Designing a minibinder against flagellar assembly factor FliW

This site on FliW from Leptospiraceae posed a mixed chemical problem: aromatic and aliphatic side chains lay beside a glutamate-rich loop and exposed backbone groups. A binder had to cover the greasy surface without leaving those polar groups short of partners.

Target sequence: MSVTIHTKPFGTIQVDSKQILKFPQGLLGFEEFDEYALIEESAESPFKWLQSTKESGLAFIVIQPELFMNQYKPAISDEELHDIGLTSWKDGIIFLIVTIPHDNPKGMTANLQGPIILNGKEGKGKQCISRDENHSIRKNIIESMEEMSSEKV

Starting 63-residue binder: MSNLDEFEEQMGGSRVKVSKKDWAKLLLNFNYDDGSEETEEELEEIIEMLEKRKRKLKAARRR

Predicted complex (target, then binder):
Amino acid sequence: MSVTIHTKPFGTIQVDSKQILKFPQGLLGFEEFDEYALIEESAESPFKWLQSTKESGLAFIVIQPELFMNQYKPAISDEELHDIGLTSWKDGIIFLIVTIPHDNPKGMTANLQGPIILNGKEGKGKQCISRDENHSIRKNIIESMEEMSSEKV
Amino acid sequence: MSNLDEFEEQMGGSRVKVSKKDWAKLLLNFNYDDGSEETEEELEEIIEMLEKRKRKLKAARRR
Repeated sequence: MSVTIHTKPFGTIQVDSKQILKFPQGLLGFEEFDEYALIEESAESPFKWLQSTKESGLAFIVIQPELFMNQYKPAISDEELHDIGLTSWKDGIIFLIVTIPHDNPKGMTANLQGPIILNGKEGKGKQCISRDENHSIRKNIIESMEEMSSEKV
Repeated sequence: MSNLDEFEEQMGGSRVKVSKKDWAKLLLNFNYDDGSEETEEELEEIIEMLEKRKRKLKAARRR
């Protein structure tokens, strides 16, 4: 079953209803928007587009941390994941919100402090706040990837 | 199992029919109407690099 959603960048598109995500508490700063779709150019694309199904101009660029750092261990409690049907973040899918500077793509950053945790089996998600003081809201993705490569050499 | 594999197994993303060039343009101009051709090409190169990284991570786990 497909659902029609309106997006500013892609126009009106059809999304499989099984790929609609509920965020019972929304995202931080956007708590009234509780439904999103993940949009991609291909399965191989590193970036995904997290698009509100209710507000065509509300979206976020996201990336999985595995692509640019060795291990990302959010400092969040298991209890805060109960409302999305998870008993641990280790059972969830993690996305990080990306900022790409318009005039300097190499300066792109990920928000390590505010991970989005998904239960893909139930189609639910939430944004958490990591209590690890080393989790920057502006972690440079390219620099992190270079650090990961040199550590393995 | 990695976070990459879990995402694809559990749900995957909704595909839109756009070229890789247009995808990069949309990502770069997320909050703006227009970017330069140079910065769009730079972002395309970064995307390709990350795509290769993703393929390597997935291939290493299947060996």

The structures and binding outcomes here were all computed, and none was measured. The binder had three helices, and the loop after the first paired with the backbone of target Leu38 and Glu40. Each mutant was built on, and compared with, the best design so far, and its mutations were dropped unless noted. They came in pairs, so neither could take sole credit or blame.

When p.Ser2Lys + p.Gly12Leu went into the binder, predicted affinity fell. Both sat in loops. Lys2 gave up serine's faint contact with target Glu66, while Leu12 only grazed target Gln19, as glycine had. Binder Asn3 and Leu4 lost backbone hydrogen bonds to target Glu66, suggesting a loosened N-terminus.

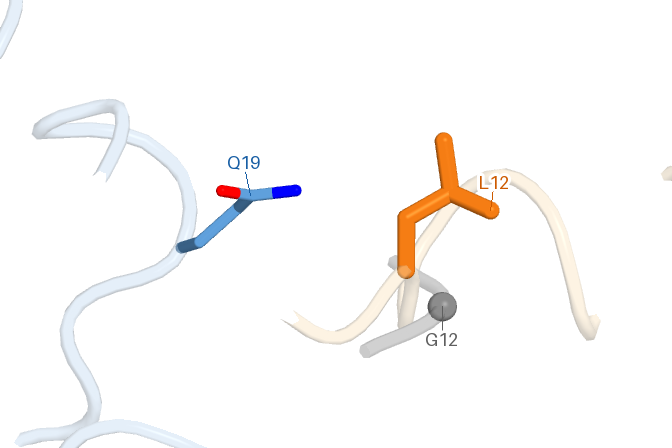
The p.Gly12Leu site beside target Gln19, with the old residue gray, the new one orange and the target blue. Only one of the repeated predictions is pictured each time, with dashes for its possible hydrogen bonds; the text counts only contacts that most of the models share.

With p.Arg15Met + p.Val18Ile included, the binder was predicted to underperform the starting design. In the first loop, Met15 settled against target Glu40, Ser42 and Ala43, where arginine had made little contact, and Ile18 stayed on target Glu41. Binder Lys20 lost its salt bridge to that glutamate, which may have outweighed the added packing.

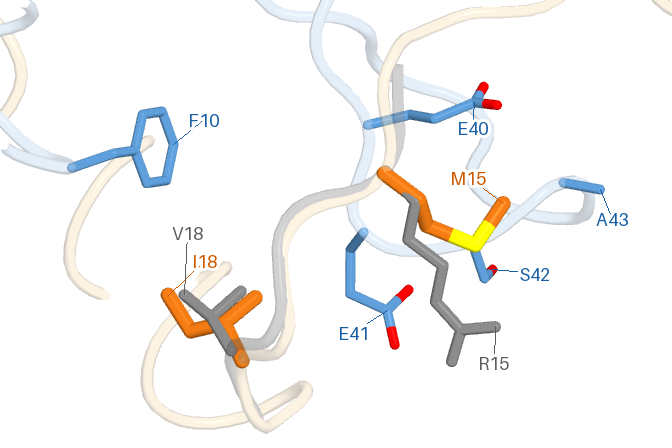
Mutations p.Arg15Met + p.Val18Ile with target Phe10 and Glu40 through Ala43.

Binding-wise, the p.Gly12Glu + p.Gly35Arg mutant was modelled as severely impaired. Loop residue Arg35 gained a backbone hydrogen bond to target His102, but Glu12 left target Gln19 and binder Asn3 shed hydrogen bonds. The loops may have needed glycine's conformational freedom.

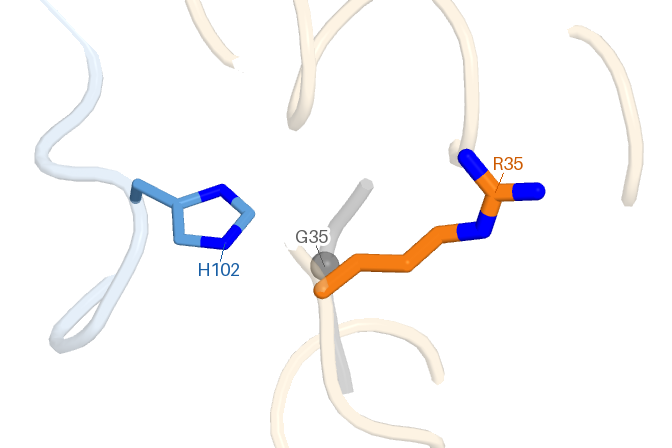
Mutation p.Gly35Arg beside target His102.

Owing to p.Arg15Lys + p.Leu57Ala, the complex was predicted to weaken. Lys15 formed a salt bridge with target Glu40, but in the third helix, Ala57 no longer reached target Leu67. Uncovering that hydrophobic side chain plausibly cost more than the ion pair returned.

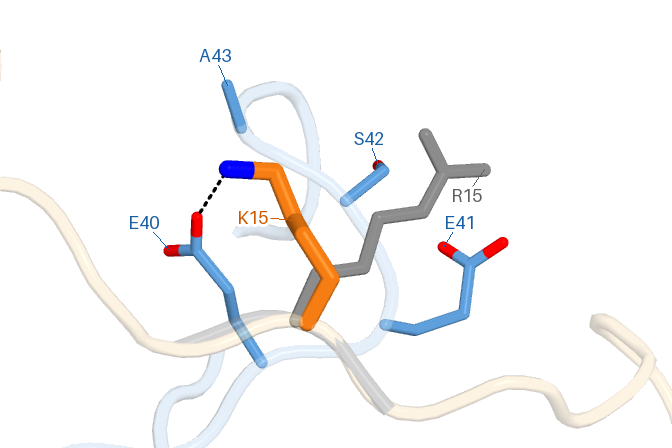
Mutation p.Arg15Lys with target Glu40 through Ala43.

Putting p.Arg53Thr + p.Lys54Gln into the third helix lowered computed affinity. Positive charges near target Lys152 and Lys48 disappeared, but Thr53 only brushed target Met148, where arginine had rested. Gln54 hydrogen-bonded to the target backbone at Glu44 instead of Ala43. Relieving repulsion apparently did not repay the lost reach.

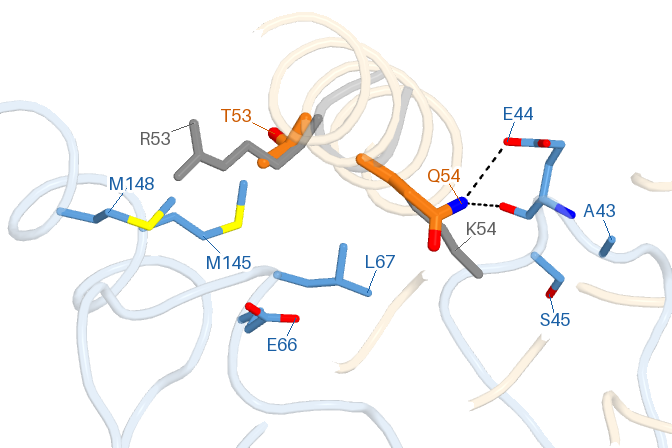
Mutations p.Arg53Thr + p.Lys54Gln with target Ala43, Glu44, Leu67 and Met148.

As long as p.Leu4Phe + p.Phe30Gln was included, the binder was expected to outbind the starting design, and both mutations were kept. In the first helix, Phe4 offered a broader face to the same target residues, Gln64, Glu66 and Leu67. In the second, Gln30 left target Phe60 but stayed against Trp49 and Ile61 and hydrogen-bonded to the Ala59 backbone. An amide may suit this spot, where greasy side chains adjoin polar backbone.

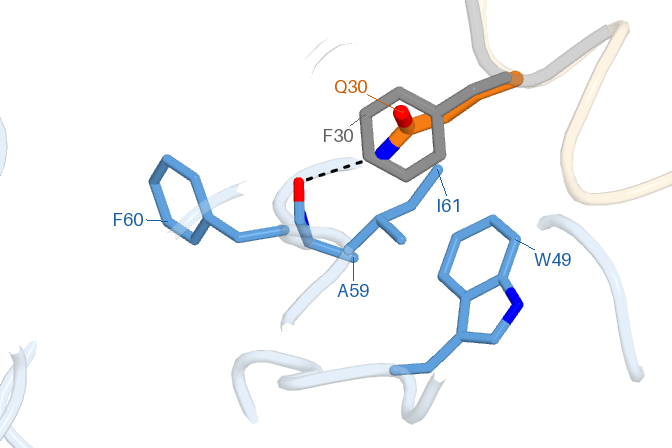
Mutation p.Phe30Gln with target Trp49, Ala59, Phe60 and Ile61.

In predicted binding, the p.Arg15Lys + p.Leu27Gln mutant fell far behind the new best design. Residue 15 moved from target Glu41 and Ser42 to Gln14. In the second helix, Gln27 retained target Phe47 and Ile61 but lost Trp49. Unlike binder Gln30, it found no hydrogen bond to the target, so burying it was probably costly.

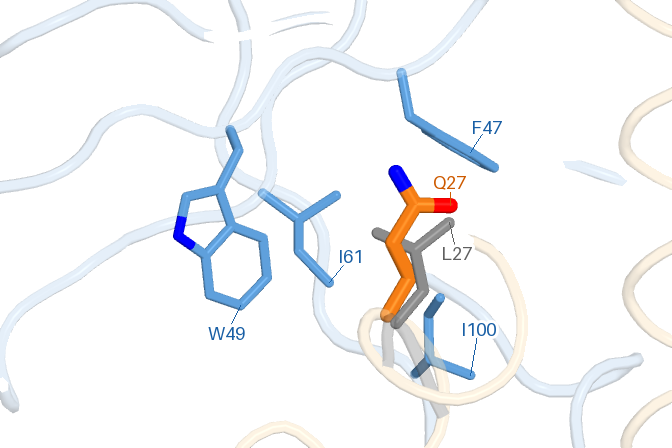
Mutation p.Leu27Gln among target Phe47, Trp49, Ile61 and Ile100.

With p.Tyr32Gly + p.Asp33Gly, the modelled complex strengthened, and this pair was carried forward too. Binder Tyr32 had leaned on target His102, which both glycines merely skimmed, and binder Asp34 lost its backbone hydrogen bond there. Binder Ile46, however, reached target Ile142. A more flexible loop may have let the third helix seat better.

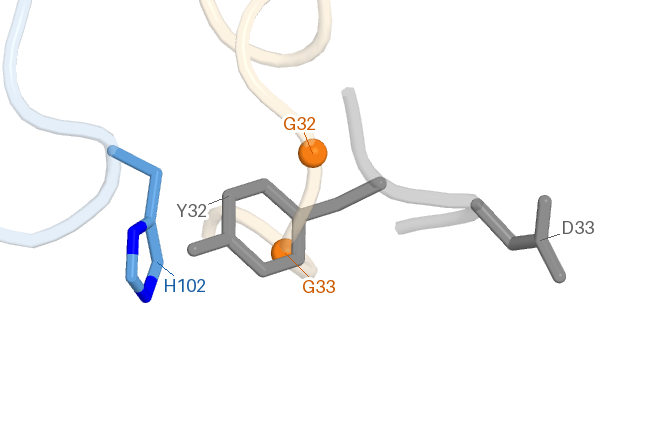
Mutations p.Tyr32Gly + p.Asp33Gly near target His102.

When p.Glu8Ile + p.Glu42Met was introduced, predicted affinity dropped sharply. Ile8 removed a first-helix negative charge near target Glu40, and Met42 in the third helix turned a glancing contact into packing against target Pro105 and Lys106. Neither local change explained the drop, though binder Asn3 and Phe4 both lost contact with target Glu66.

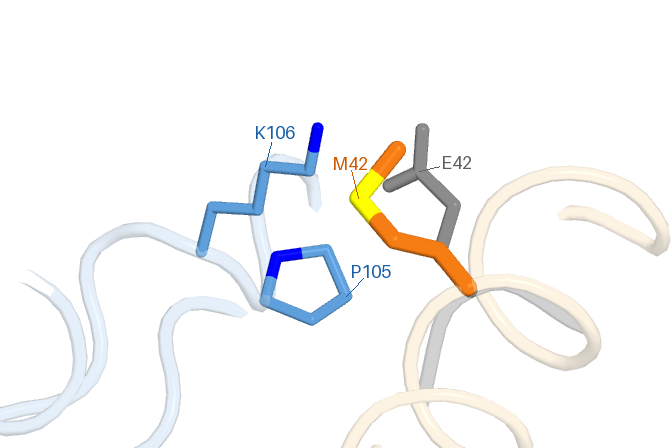
Mutation p.Glu42Met with target Pro105 and Lys106.

Carrying p.Phe7Met + p.Val16Leu, the binder was expected to trail the best design so far. Leu16 preserved valine's loop contacts with target Phe10, Ile13, Ile39 and the Glu40 backbone. In the first helix, Met7 kept target Phe95 and reached Lys48 but lost Leu38 and Ile93, suggesting that a ring covered this patch better.

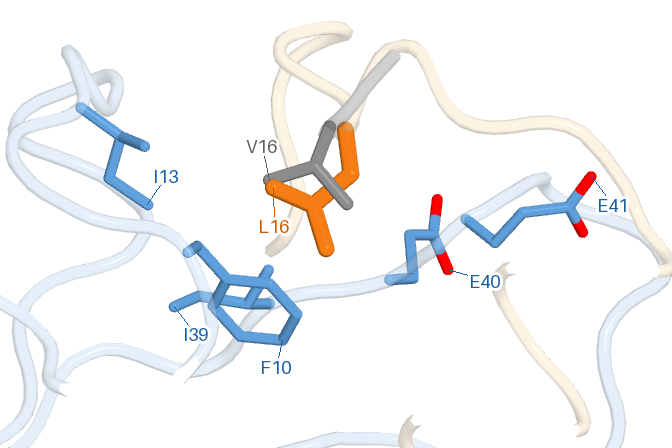
Mutation p.Val16Leu with target Phe10, Ile13, Ile39 and Glu40.

Computed binding of the p.Phe4His + p.Trp23Lys mutant was badly impaired. His4 held none of phenylalanine's contacts. Trp23, in the second helix, had spanned target Phe10, Glu40, Glu41 and Trp49 and hydrogen-bonded to Ser45. Lysine offered only a salt bridge to target Glu41, probably a poor trade for the broad indole ring.

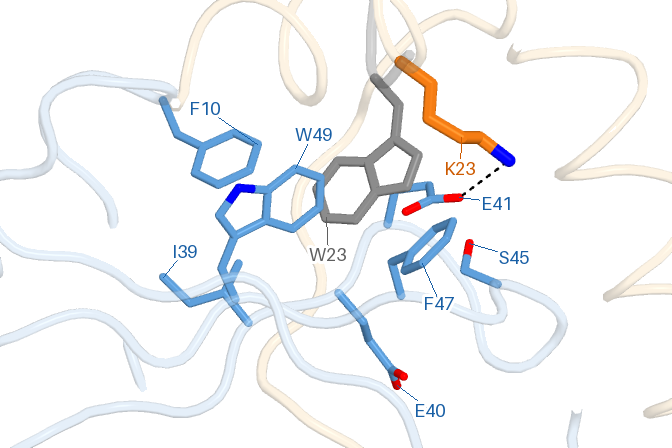
Mutation p.Trp23Lys among target Phe10, Glu41, Ser45 and Trp49.

Owing to p.Leu28Pro + p.Glu51Asp, the predicted complex weakened greatly, and the binder could not be placed reliably. Leu28 had rested on target His102, and Glu51 on target Pro46. Proline lacks the amide hydrogen a helix needs and may have disrupted the second helix, but there were no trustworthy new contacts to check.

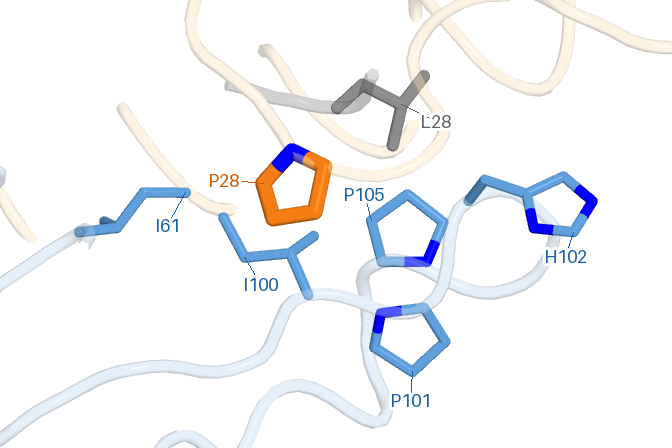
Mutation p.Leu28Pro, overlaid on the earlier pose, near target Ile100, Pro101 and His102.

Adding p.Trp23Phe + p.Leu27Pro cut modelled affinity steeply. Phe23 lost target Phe10, Trp49 and the Ser45 hydrogen bond, picking up Phe47 and Lys48. Pro27 lost target Phe47 and Trp49 while reaching Ile100. Neither position now covered the target's tryptophan, and proline may also have distorted the helix.

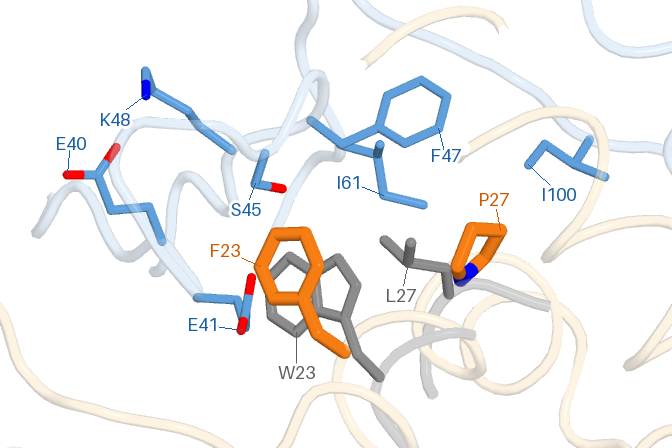
Mutations p.Trp23Phe + p.Leu27Pro with target Ser45, Phe47, Lys48, Ile61 and Ile100.

With p.Glu8Asp + p.Ile47Phe present, the binder was predicted to fall well short of the best design so far. Asp8 escaped target Glu40 but scarcely met Ala43. The new third-helix phenylalanine kept target Phe47 and lost Pro46. Binder Trp23 also came off target Trp49, so the extra bulk may have displaced neighboring contacts.

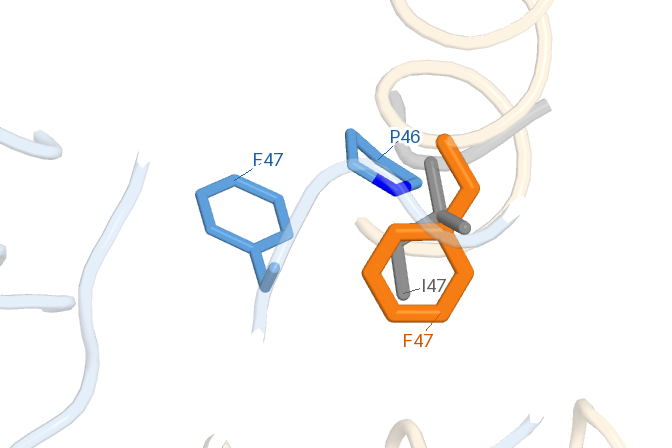
Binder mutation p.Ile47Phe beside target Pro46 and Phe47.

Binding-wise, the p.Leu43Arg + p.Leu50Phe mutant was computed to be heavily impaired, with no dependable bound arrangement. Along the third helix, Leu43 had covered target Ile100 and Pro105, and Leu50 target Pro46, Phe47 and Met145. A buried charge, crowding or both could have been responsible.

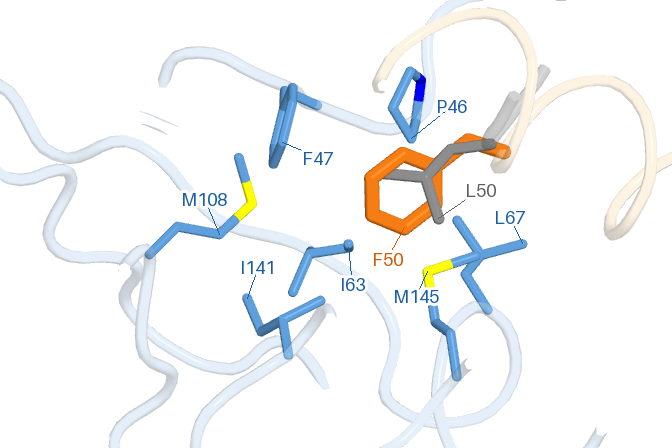
Mutation p.Leu50Phe with target Pro46, Phe47 and Met145.

With p.Phe4Tyr + p.Leu43Phe, the complex was expected to weaken. Phe43 added target Phe47 and Met108 to leucine's contacts. Tyr4, however, traded target Glu66 and Leu67 for Ile93 and Phe95, and binder Phe7 lost target Phe95. The two first-helix rings may have competed for one patch.

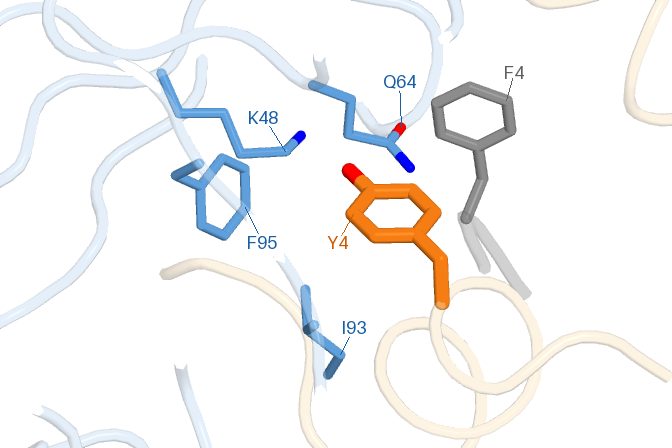
Mutation p.Phe4Tyr near target Gln64, Ile93 and Phe95, with the old binder overlaid on the new pose.

When p.Arg15Gln + p.Ile47Lys went in, predicted affinity plunged. Gln15 replaced arginine's salt bridge to target Glu40 with a hydrogen bond. Lys47 stayed on target Pro46 and Phe47 and paired with Glu41, but desolvating a charge beside that hydrophobic surface may have been expensive.

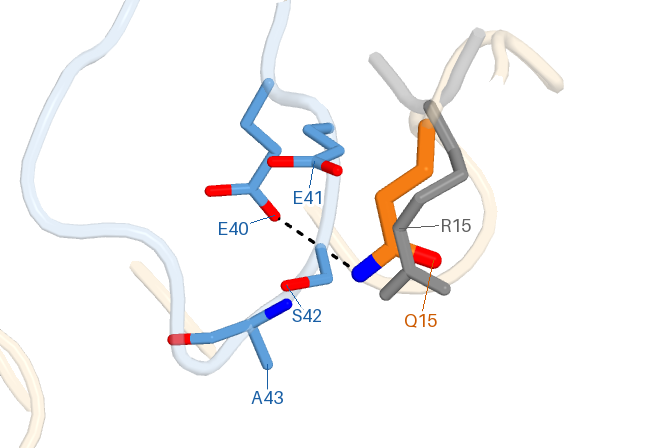
Mutation p.Arg15Gln with target Glu40 through Ala43.

As long as it carried p.Phe7Gly + p.Ile47Leu, the binder was modelled to underperform the best design so far. Leu47 retained target Pro46 and Phe47, whereas Gly7 gave up the packing against target Leu38, Ile93 and Phe95. Glycine may also have destabilized the first helix.

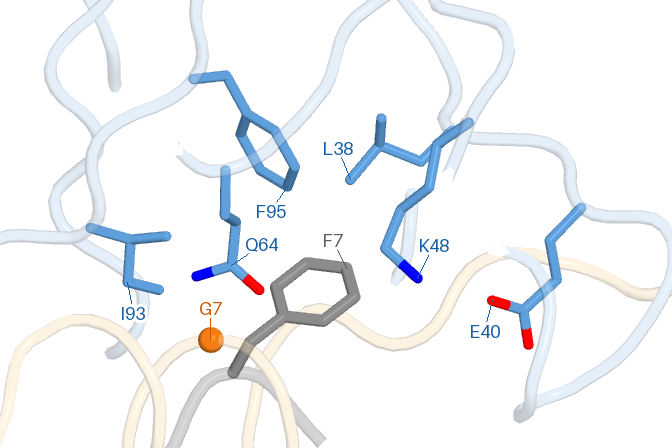
Mutation p.Phe7Gly with target Leu38, Ile93 and Phe95.

Predicted binding of the p.Glu42Tyr + p.Lys58Glu mutant was impaired. Tyr42 lay against target Pro105 and Lys106, where glutamate had made little contact. Farther along the third helix, Glu58 turned a salt bridge with target Glu44 into a meeting of like charges, a plausible source of the loss.

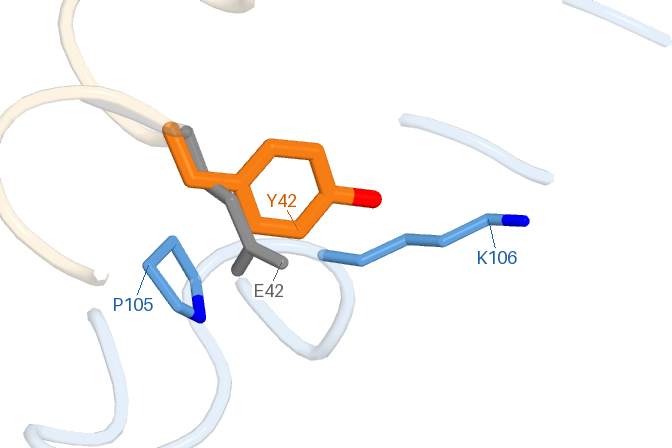
Mutation p.Glu42Tyr beside target Pro105 and Lys106.

The best design overall carried p.Leu4Phe + p.Phe30Gln + p.Tyr32Gly + p.Asp33Gly. It had a confidently modelled interface and was predicted to bind far better than the start.

Final sequence: MSNFDEFEEQMGGSRVKVSKKDWAKLLLNQNGGDGSEETEEELEEIIEMLEKRKRKLKAARRR

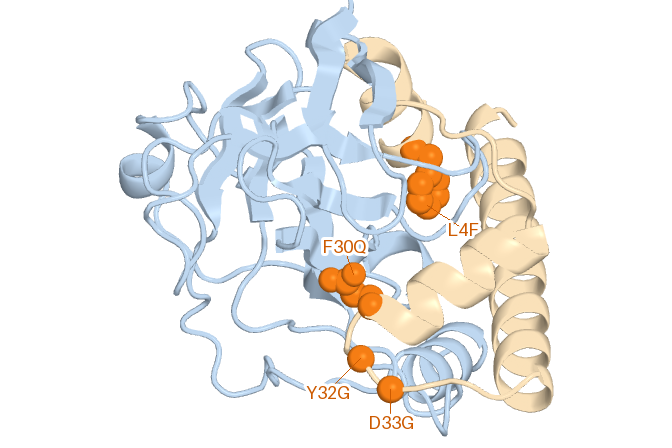
The final complex, with the target pale blue, the binder pale orange and the changed side chains as orange spheres.

The predictions favored a hydrophobic interface with well-matched side-chain sizes. On the binder, that meant phenylalanine at 4 near target Leu67 and at 7 over target Leu38, Ile93 and Phe95. Binder Trp23 and Leu27 covered the surface around target Trp49, while aliphatic residues at binder 43, 47 and 50 followed target Ile100, Pro105, Pro46 and Phe47. Around these, the favored binder had backbone pairing through Ser14 and Val16, a hydrogen-bonding glutamine at 30, glycines at 32 and 33, and positive charges at 15, 20 and 58 facing target Glu40, Glu41 and Glu44.

Within the limits of paired mutations, the predictions argued against proline in the second helix, polar or oversized replacements at the hydrophobic positions, trimming the aromatic anchors, and an acid facing target Glu44. Extra contacts at the rim generally did not compensate when established ones were lost.